Mutating an antibody Fv against ribosomal protein uL22

The target is large ribosomal subunit protein uL22 from Myxococcota: MQARALVRGISMSPRKMRVVANLVRNKSVEHAVGLLDLMPKKAAGIISKAIKSAAANAEERSGGDASIDQLRIHTIAVDGGSIAKRWMPRSMGRANRINHRTSHLTVVVTDDE

The starting antibody Fv is: VH: QVKLQQSGAEFVKAGASVKLSCKTSGYTFTLYLIHWVKQSPGQGLEWIGEIDADDGETNYNQKFKGKATLTVDKSSSTAYMHLNSLTSEDSAVYYCTSIKGPNFSWGQGTTVTVSS VL: DIELTQSPLSLPVSLGDQASISCTSSQSFQDRFSKLQVHWYLQKPGQSPKLLIYTNSYRASGVPDRFSGSGSGTDFTLKISRVEAADLGIYFCSQYYKSTTTFGGGTKLEIK

Numbering runs sequentially along each chain. Antibody residues are marked VH or VL, and unmarked residues belong to the target. All structures and binding outcomes here are computed, not measured.

The site is mostly helical. At the start, VH covers Val19 and the loop residue Pro40, and forms salt bridges with Lys16 and Lys42. VL lies along the stretch from His31 to Leu38 and reaches Lys52, Ala55, Ala56, Glu59 and Ile68. The chains meet over Leu38. Each trial is built on the running best, initially this design, and compared with it.

What does glutamate in place of VH Asp54 do? Predicted affinity stays about level, and the mutation is not kept. Both acids form a salt bridge with Lys16, although the longer one loses aspartate's packing against it. Either length seems able to supply the charge.

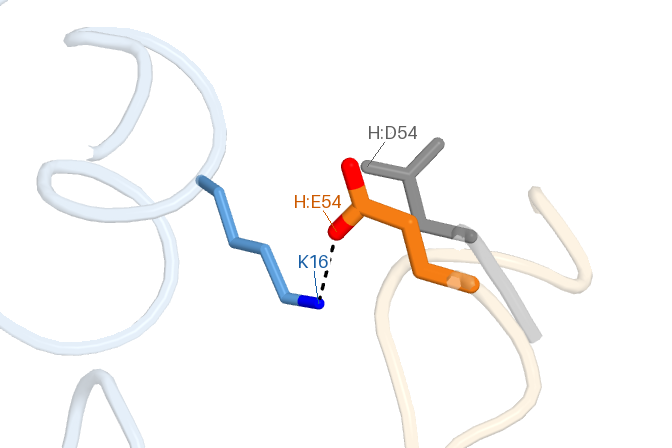
Glutamate in place of VH Asp54 near Lys16, with the old side chain gray, the new one orange and target residues blue. In every panel, a dashed line is a polar contact in that particular model; a bond that most other predictions lack is treated as absent in the text.

How about isoleucine in place of VH Thr28? Computed binding is essentially unchanged, so the starting design stays. Threonine only grazes Arg15, and isoleucine finds no consistent partner, which suggests a peripheral position.

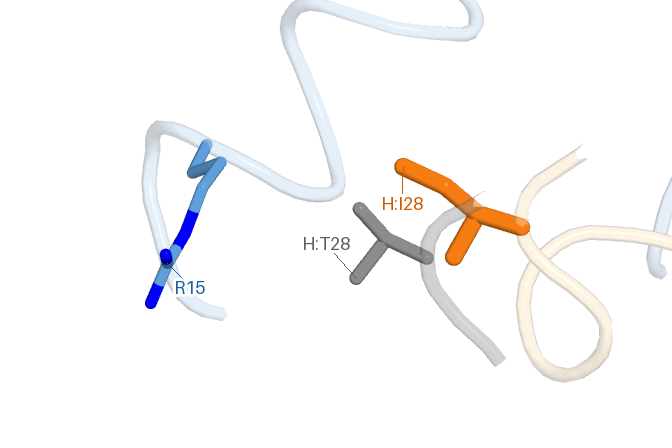
Isoleucine in place of VH Thr28, with Arg15.

What follows from glutamine in place of VH Gly101, glycine in place of VL Tyr58 and phenylalanine in place of VL Tyr96? The calculation strongly disfavors the set, which is dropped. Its complex cannot be modelled reliably, leaving only the old contacts as clues. VH Gly101 sits close to Leu23, Leu38 and Met39, VL Tyr58 rests on His31, and VL Tyr96 on Asp37. Crowding, a lost ring or a lost hydroxyl could each matter.

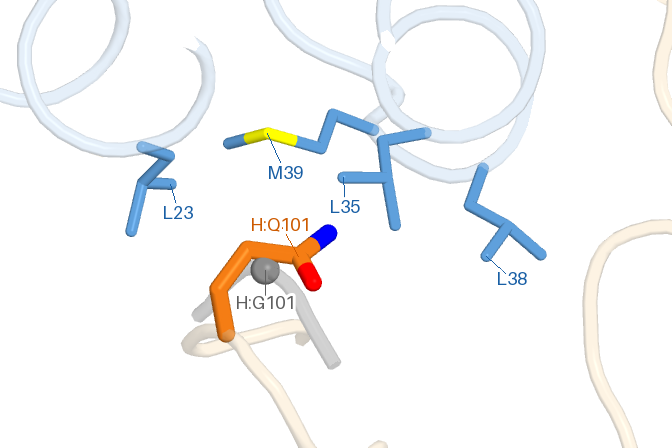
Glutamine in place of VH Gly101, with Leu23, Leu35, Leu38 and Met39.

What if we put tyrosine in place of VH Leu33, aspartate in place of VL Arg32 and tyrosine in place of VL Ser34? Predicted affinity decreases sharply, and none is kept. The new binding geometry is uncertain. Originally these residues cover Pro40, pair with Glu59 and hydrogen-bond to Lys52, respectively. An acid facing Glu59 could repel it, but either bulky tyrosine might also fit poorly.

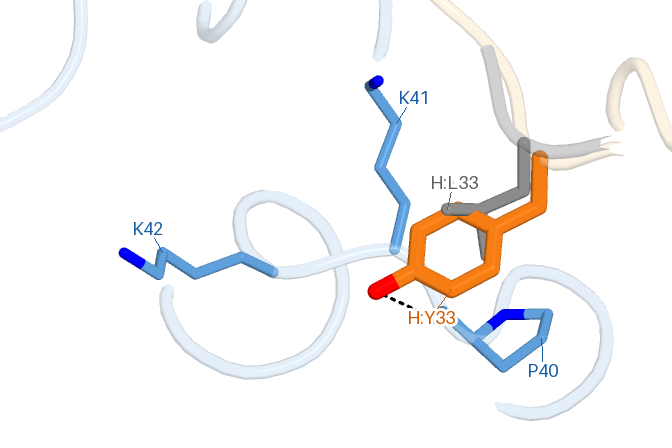
Tyrosine in place of VH Leu33, with Pro40, Lys41 and Lys42.

Where do aspartate in place of VH Thr28, valine in place of VL Phe33 and histidine in place of VL Thr55 lead? Computed binding goes down, and the set is discarded. No trustworthy arrangement emerges. VL Phe33 spans Lys52, Ala55, Ala56 and Ile68, a patch valine may be too small to cover, while histidine may be too large where VL Thr55 meets Gly34.

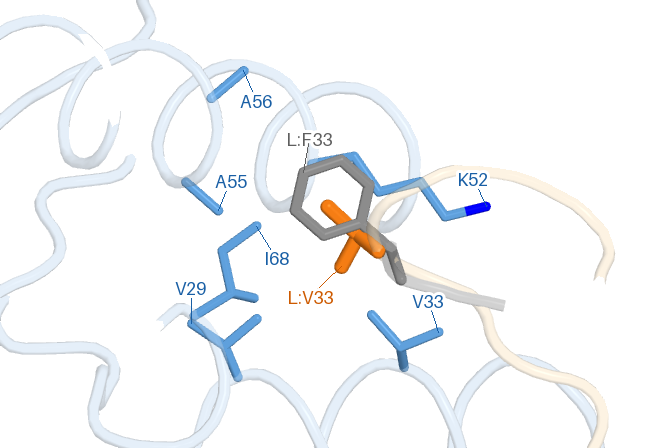
Valine in place of VL Phe33, with Val29, Val33, Lys52, Ala55, Ala56 and Ile68.

What happens with isoleucine in place of VH Thr28, leucine in place of VH Lys100 and arginine in place of VL Gln37? The calculation favors this design, and it becomes the running best. VL Gln37 only skims the target, whereas arginine lies against Gly34 and forms a salt bridge with Asp37. VH Leu100 brushes Leu23, where lysine had no regular partner, and VH Ile28 grazes Arg15 and Val19.

Elsewhere, VL Tyr58 gains a hydrogen bond to Glu30, while VH Tyr32 leaves Val19 and the bridges from VH Asp54 to Lys16 and VH Glu57 to Lys42 disappear. Since isoleucine alone made no difference, the other two mutations are likelier contributors, though their shares are unknown.

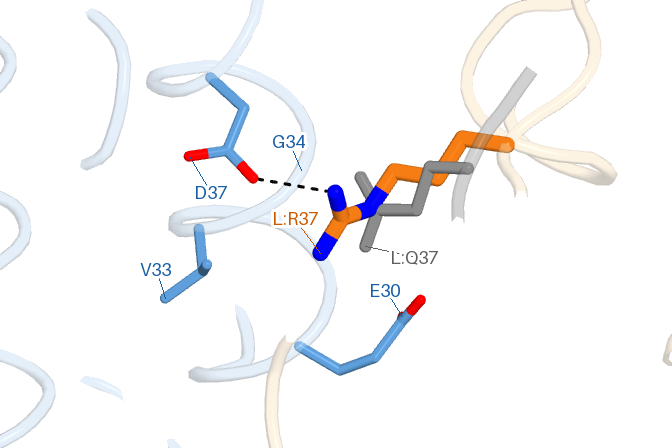
Arginine in place of VL Gln37, with Glu30, Val33, Gly34 and Asp37.

How does the design fare with valine in place of VH Asp52, tyrosine in place of VH Asn103 and phenylalanine in place of VL Tyr97? Predicted affinity increases, and all three join the running best. VH position 52 trades a salt bridge with Lys42 for nonpolar contact with Pro40. VH Tyr103 settles on Leu23, which asparagine did not engage, while VL position 97 stays out of contact. VL Arg37 adds a bridge to Glu30 and VH Tyr27 meets Val19, though VH Tyr32 leaves Met39. Better coverage of hydrophobic surface plausibly helps, but no mutation is isolated.

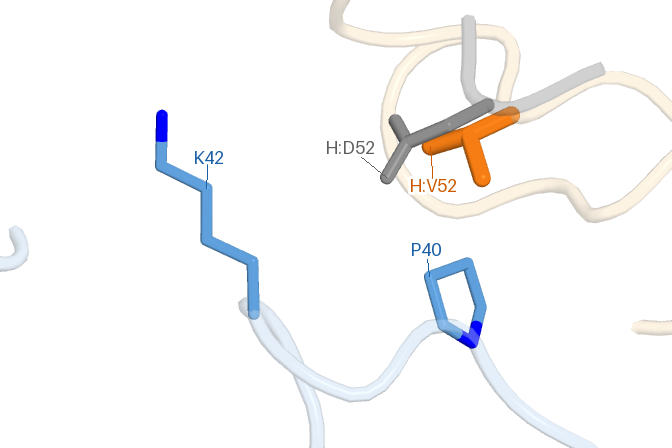
Valine in place of VH Asp52, with Pro40 and Lys42.

What about isoleucine in place of VL Arg37? Computed binding goes down steeply, so arginine stays. The variant has no dependable modelled placement. Arginine reaches across Gly34 to both Glu30 and Asp37, and a shorter, uncharged side chain can form neither salt bridge. Its advantage probably combines reach and positive charge.

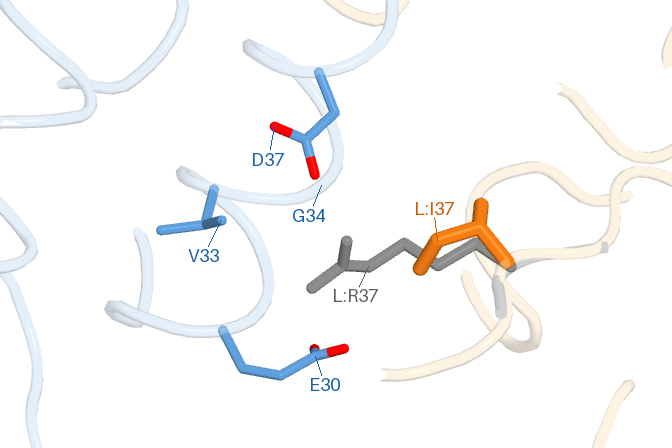
Isoleucine in place of VL Arg37, overlaid on the earlier design's pose, with Glu30, Val33, Gly34 and Asp37.

And aspartate in place of VH Leu31? The calculation disfavors it heavily, and leucine is retained. The new complex is too uncertain to inspect, but leucine nestles against Val19 and Lys16. A nearby lysine might seem to invite an acid, yet this spot appears to need nonpolar contact, which lysine's hydrocarbon stem can also offer.

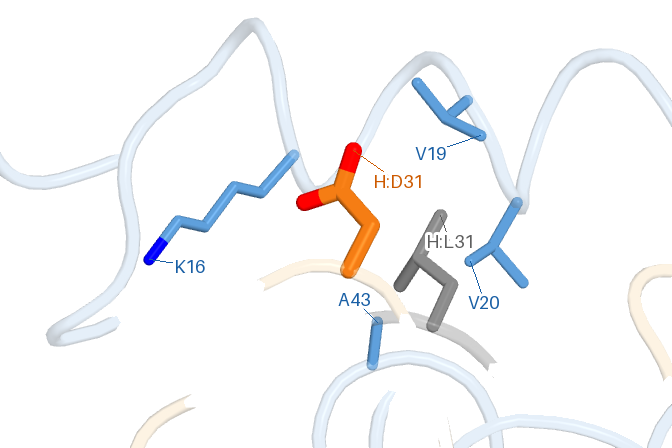
Aspartate in place of VH Leu31, with Lys16, Val19, Val20 and Ala43.

What comes of phenylalanine in place of VH Leu31, lysine in place of VL Arg32 and glutamine in place of VL Tyr54? Predicted affinity decreases greatly, and the running best stands. The model cannot place this variant with confidence. Phenylalanine stays nonpolar but changes shape beside Val19, and lysine keeps the charge facing Glu59 with less reach. Glutamine removes a framework ring that touches Leu35 and His31 and hydrogen-bonds to the latter. Any of these could contribute.

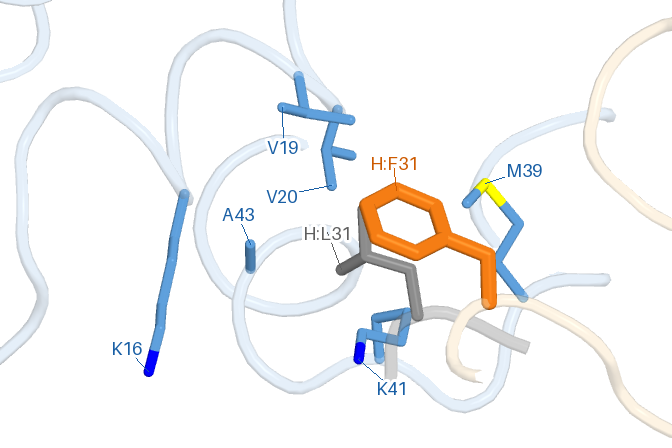
Phenylalanine in place of VH Leu31, with Lys16, Val19, Val20, Met39, Lys41 and Ala43.

What is the effect of histidine in place of VH Tyr27, glycine in place of VH Tyr32 and serine in place of VL Thr55? Computed binding goes down a long way, and the set is dropped. Histidine loses tyrosine's contact with Val19, serine only skims Gly34, and VH position 32 remains marginal at Pro40. VH Tyr103 also leaves Leu23, and VL Arg37 loses Glu30 and Gly34. New contacts, from VH Asp54 to Lys41 and VL Leu36 to Glu30 and Val33, apparently fail to compensate for the looser fit.

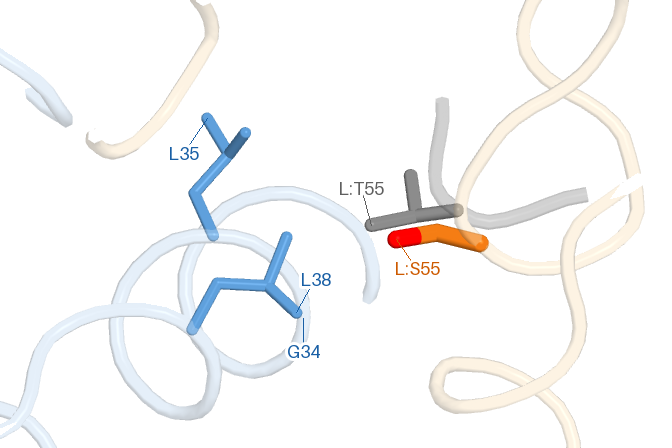
Serine in place of VL Thr55, with Gly34, Leu35 and Leu38.

What does threonine in place of VL Asn56 bring? The calculation favors it, giving a new running best. Neither residue touches the target consistently, so direct contacts do not explain the result. VH Thr30 gains a hydrogen bond to Lys16 and VL Lys35 comes against Glu30, perhaps through a small shift in how the Fv sits.

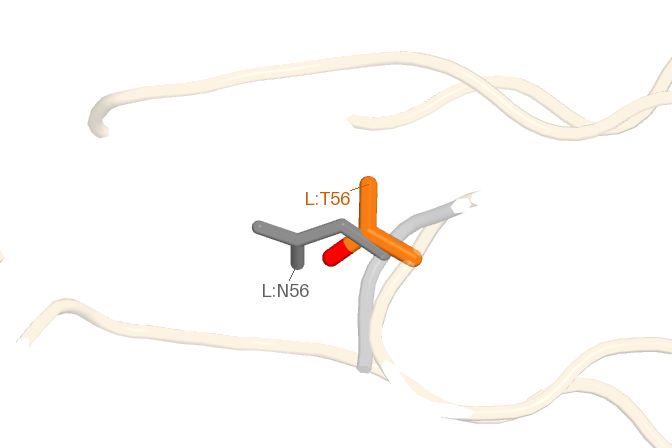
Threonine in place of VL Asn56, with no target residue near enough to draw.

What if we try arginine in place of VH Tyr27, glutamate in place of VH Ile99 and arginine in place of VL Tyr96? Predicted affinity decreases, and none carries forward. VH position 27 is now out of contact with either side chain. VH Ile99 and VL Tyr96 both press against Leu38, but glutamate merely grazes it and the VL arginine instead hydrogen-bonds to the backbone of Asp37. Charged groups are probably poor cover for this leucine.

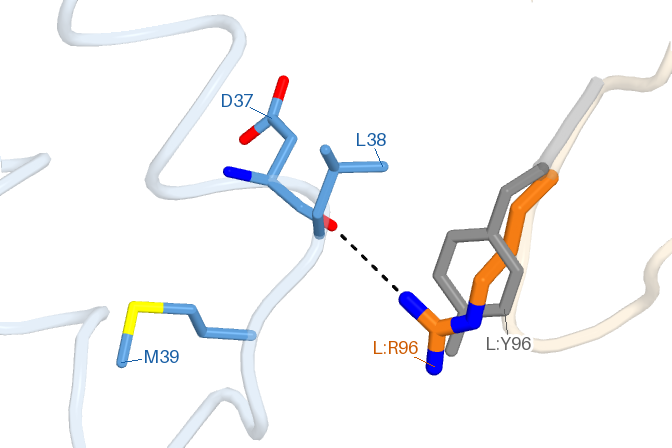
Arginine in place of VL Tyr96, with Asp37, Leu38 and Met39.

How do aspartate in place of VH Ile28, lysine in place of VH Glu57 and phenylalanine in place of VH Leu100 compare? Computed binding hardly moves, and the running best is unchanged. Phenylalanine extends leucine's contact with Leu23 to Val19 and Met39, but VH Tyr103 loses Leu23. Aspartate gives up isoleucine's contact with Arg15 and brushes Lys16, while VH position 57 has no partner before or after. Gains and losses may cancel.

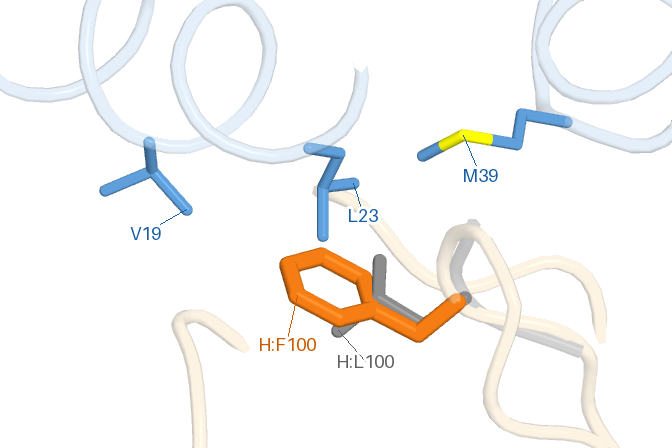
Phenylalanine in place of VH Leu100, with Val19, Leu23 and Met39.

What results from phenylalanine in place of VH Leu31, leucine in place of VH Phe104 and tryptophan in place of VL Tyr58? The calculation disfavors them by a wide margin, and they are set aside. VH Phe31 keeps Val19 and Val20 but loses Lys16, and VH Leu104 no longer holds Leu38. Tryptophan still meets His31 but lacks tyrosine's hydrogen bond to Glu30. Although VL Lys35 gains a bridge to Asp69, VH Thr30, Leu100 and Pro102 lose their partners. Shape seems to matter even among hydrophobic side chains.

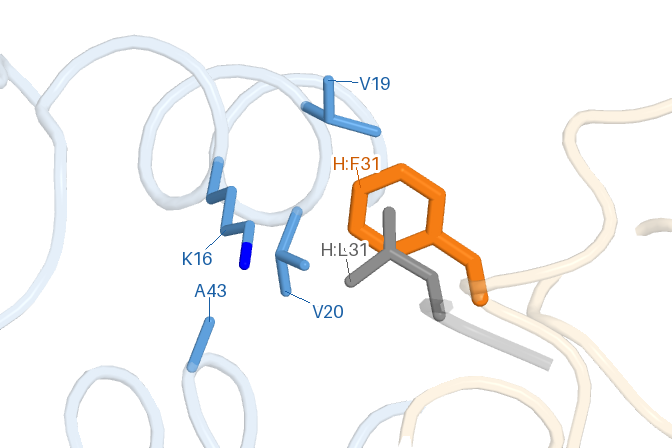
Phenylalanine in place of VH Leu31, with Lys16, Val19, Val20 and Ala43.

What about methionine in place of VH Gly101, asparagine in place of VH Tyr103 and leucine in place of VL Phe33? Computed binding goes down, so these are not adopted. Methionine reaches Leu35, but VH Pro102 loses it, and neither VH Asn103 nor VH Leu100 holds Leu23. VL Leu33 keeps Lys52 and Ile68 while exchanging Ala55 for Val29. Uncovering Leu23 is a plausible cost, though the mutations are not separated.

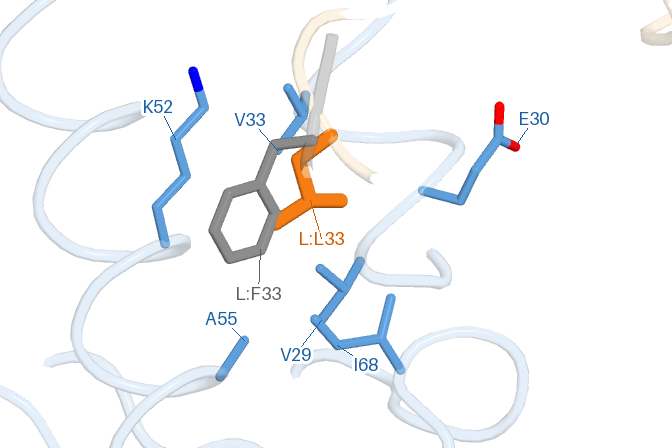
Leucine in place of VL Phe33, with Val29, Glu30, Val33, Lys52, Ala55 and Ile68.

The best design overall carries VH Ile28, Val52, Leu100 and Tyr103 with VL Arg37, Thr56 and Phe97. Its predicted affinity is far above that of the start, and its interface is modelled with confidence.

Its sequence is: VH: QVKLQQSGAEFVKAGASVKLSCKTSGYIFTLYLIHWVKQSPGQGLEWIGEIVADDGETNYNQKFKGKATLTVDKSSSTAYMHLNSLTSEDSAVYYCTSILGPYFSWGQGTTVTVSS VL: DIELTQSPLSLPVSLGDQASISCTSSQSFQDRFSKLRVHWYLQKPGQSPKLLIYTTSYRASGVPDRFSGSGSGTDFTLKISRVEAADLGIYFCSQYFKSTTTFGGGTKLEIK

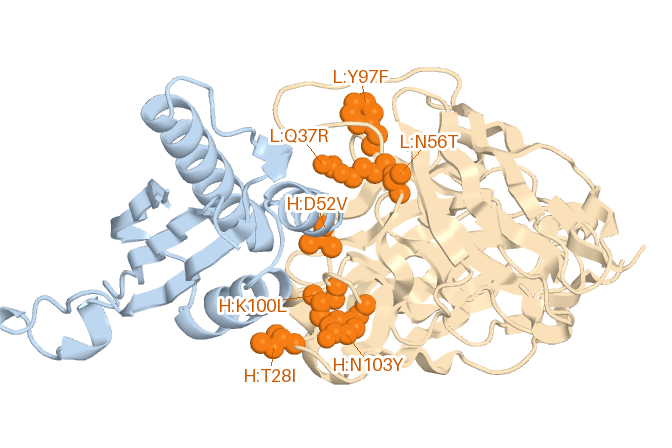
The final complex, with the target pale blue, the binder pale orange and side chains that differ from the start as orange spheres.

So what does this target want? The predictions favor a long, positive side chain at VL 37, between Glu30 and Asp37, and leucine at VH 31, against Lys16, Val19 and Val20. They also favor threonine at VL 56, apparently for indirect reasons.

On evidence from grouped mutations, they favor nonpolar cover for Leu23 from VH Leu100 and Tyr103, for Pro40 from VH Leu33 and Val52, and for Leu38 from VH Ile99, VH Phe104 and VL Tyr96. The preferred VL keeps Tyr54 and Tyr58 at His31, Thr55 at Gly34, Phe33 at Ala55 and Ile68, and Arg32 facing Glu59.

The calculations argue against an acid at VH 31 or losing the arginine at VL 37. More tentatively, they advise avoiding charges over Leu38, added bulk at VH 101 and smaller replacements for the aromatic rings that contact the target.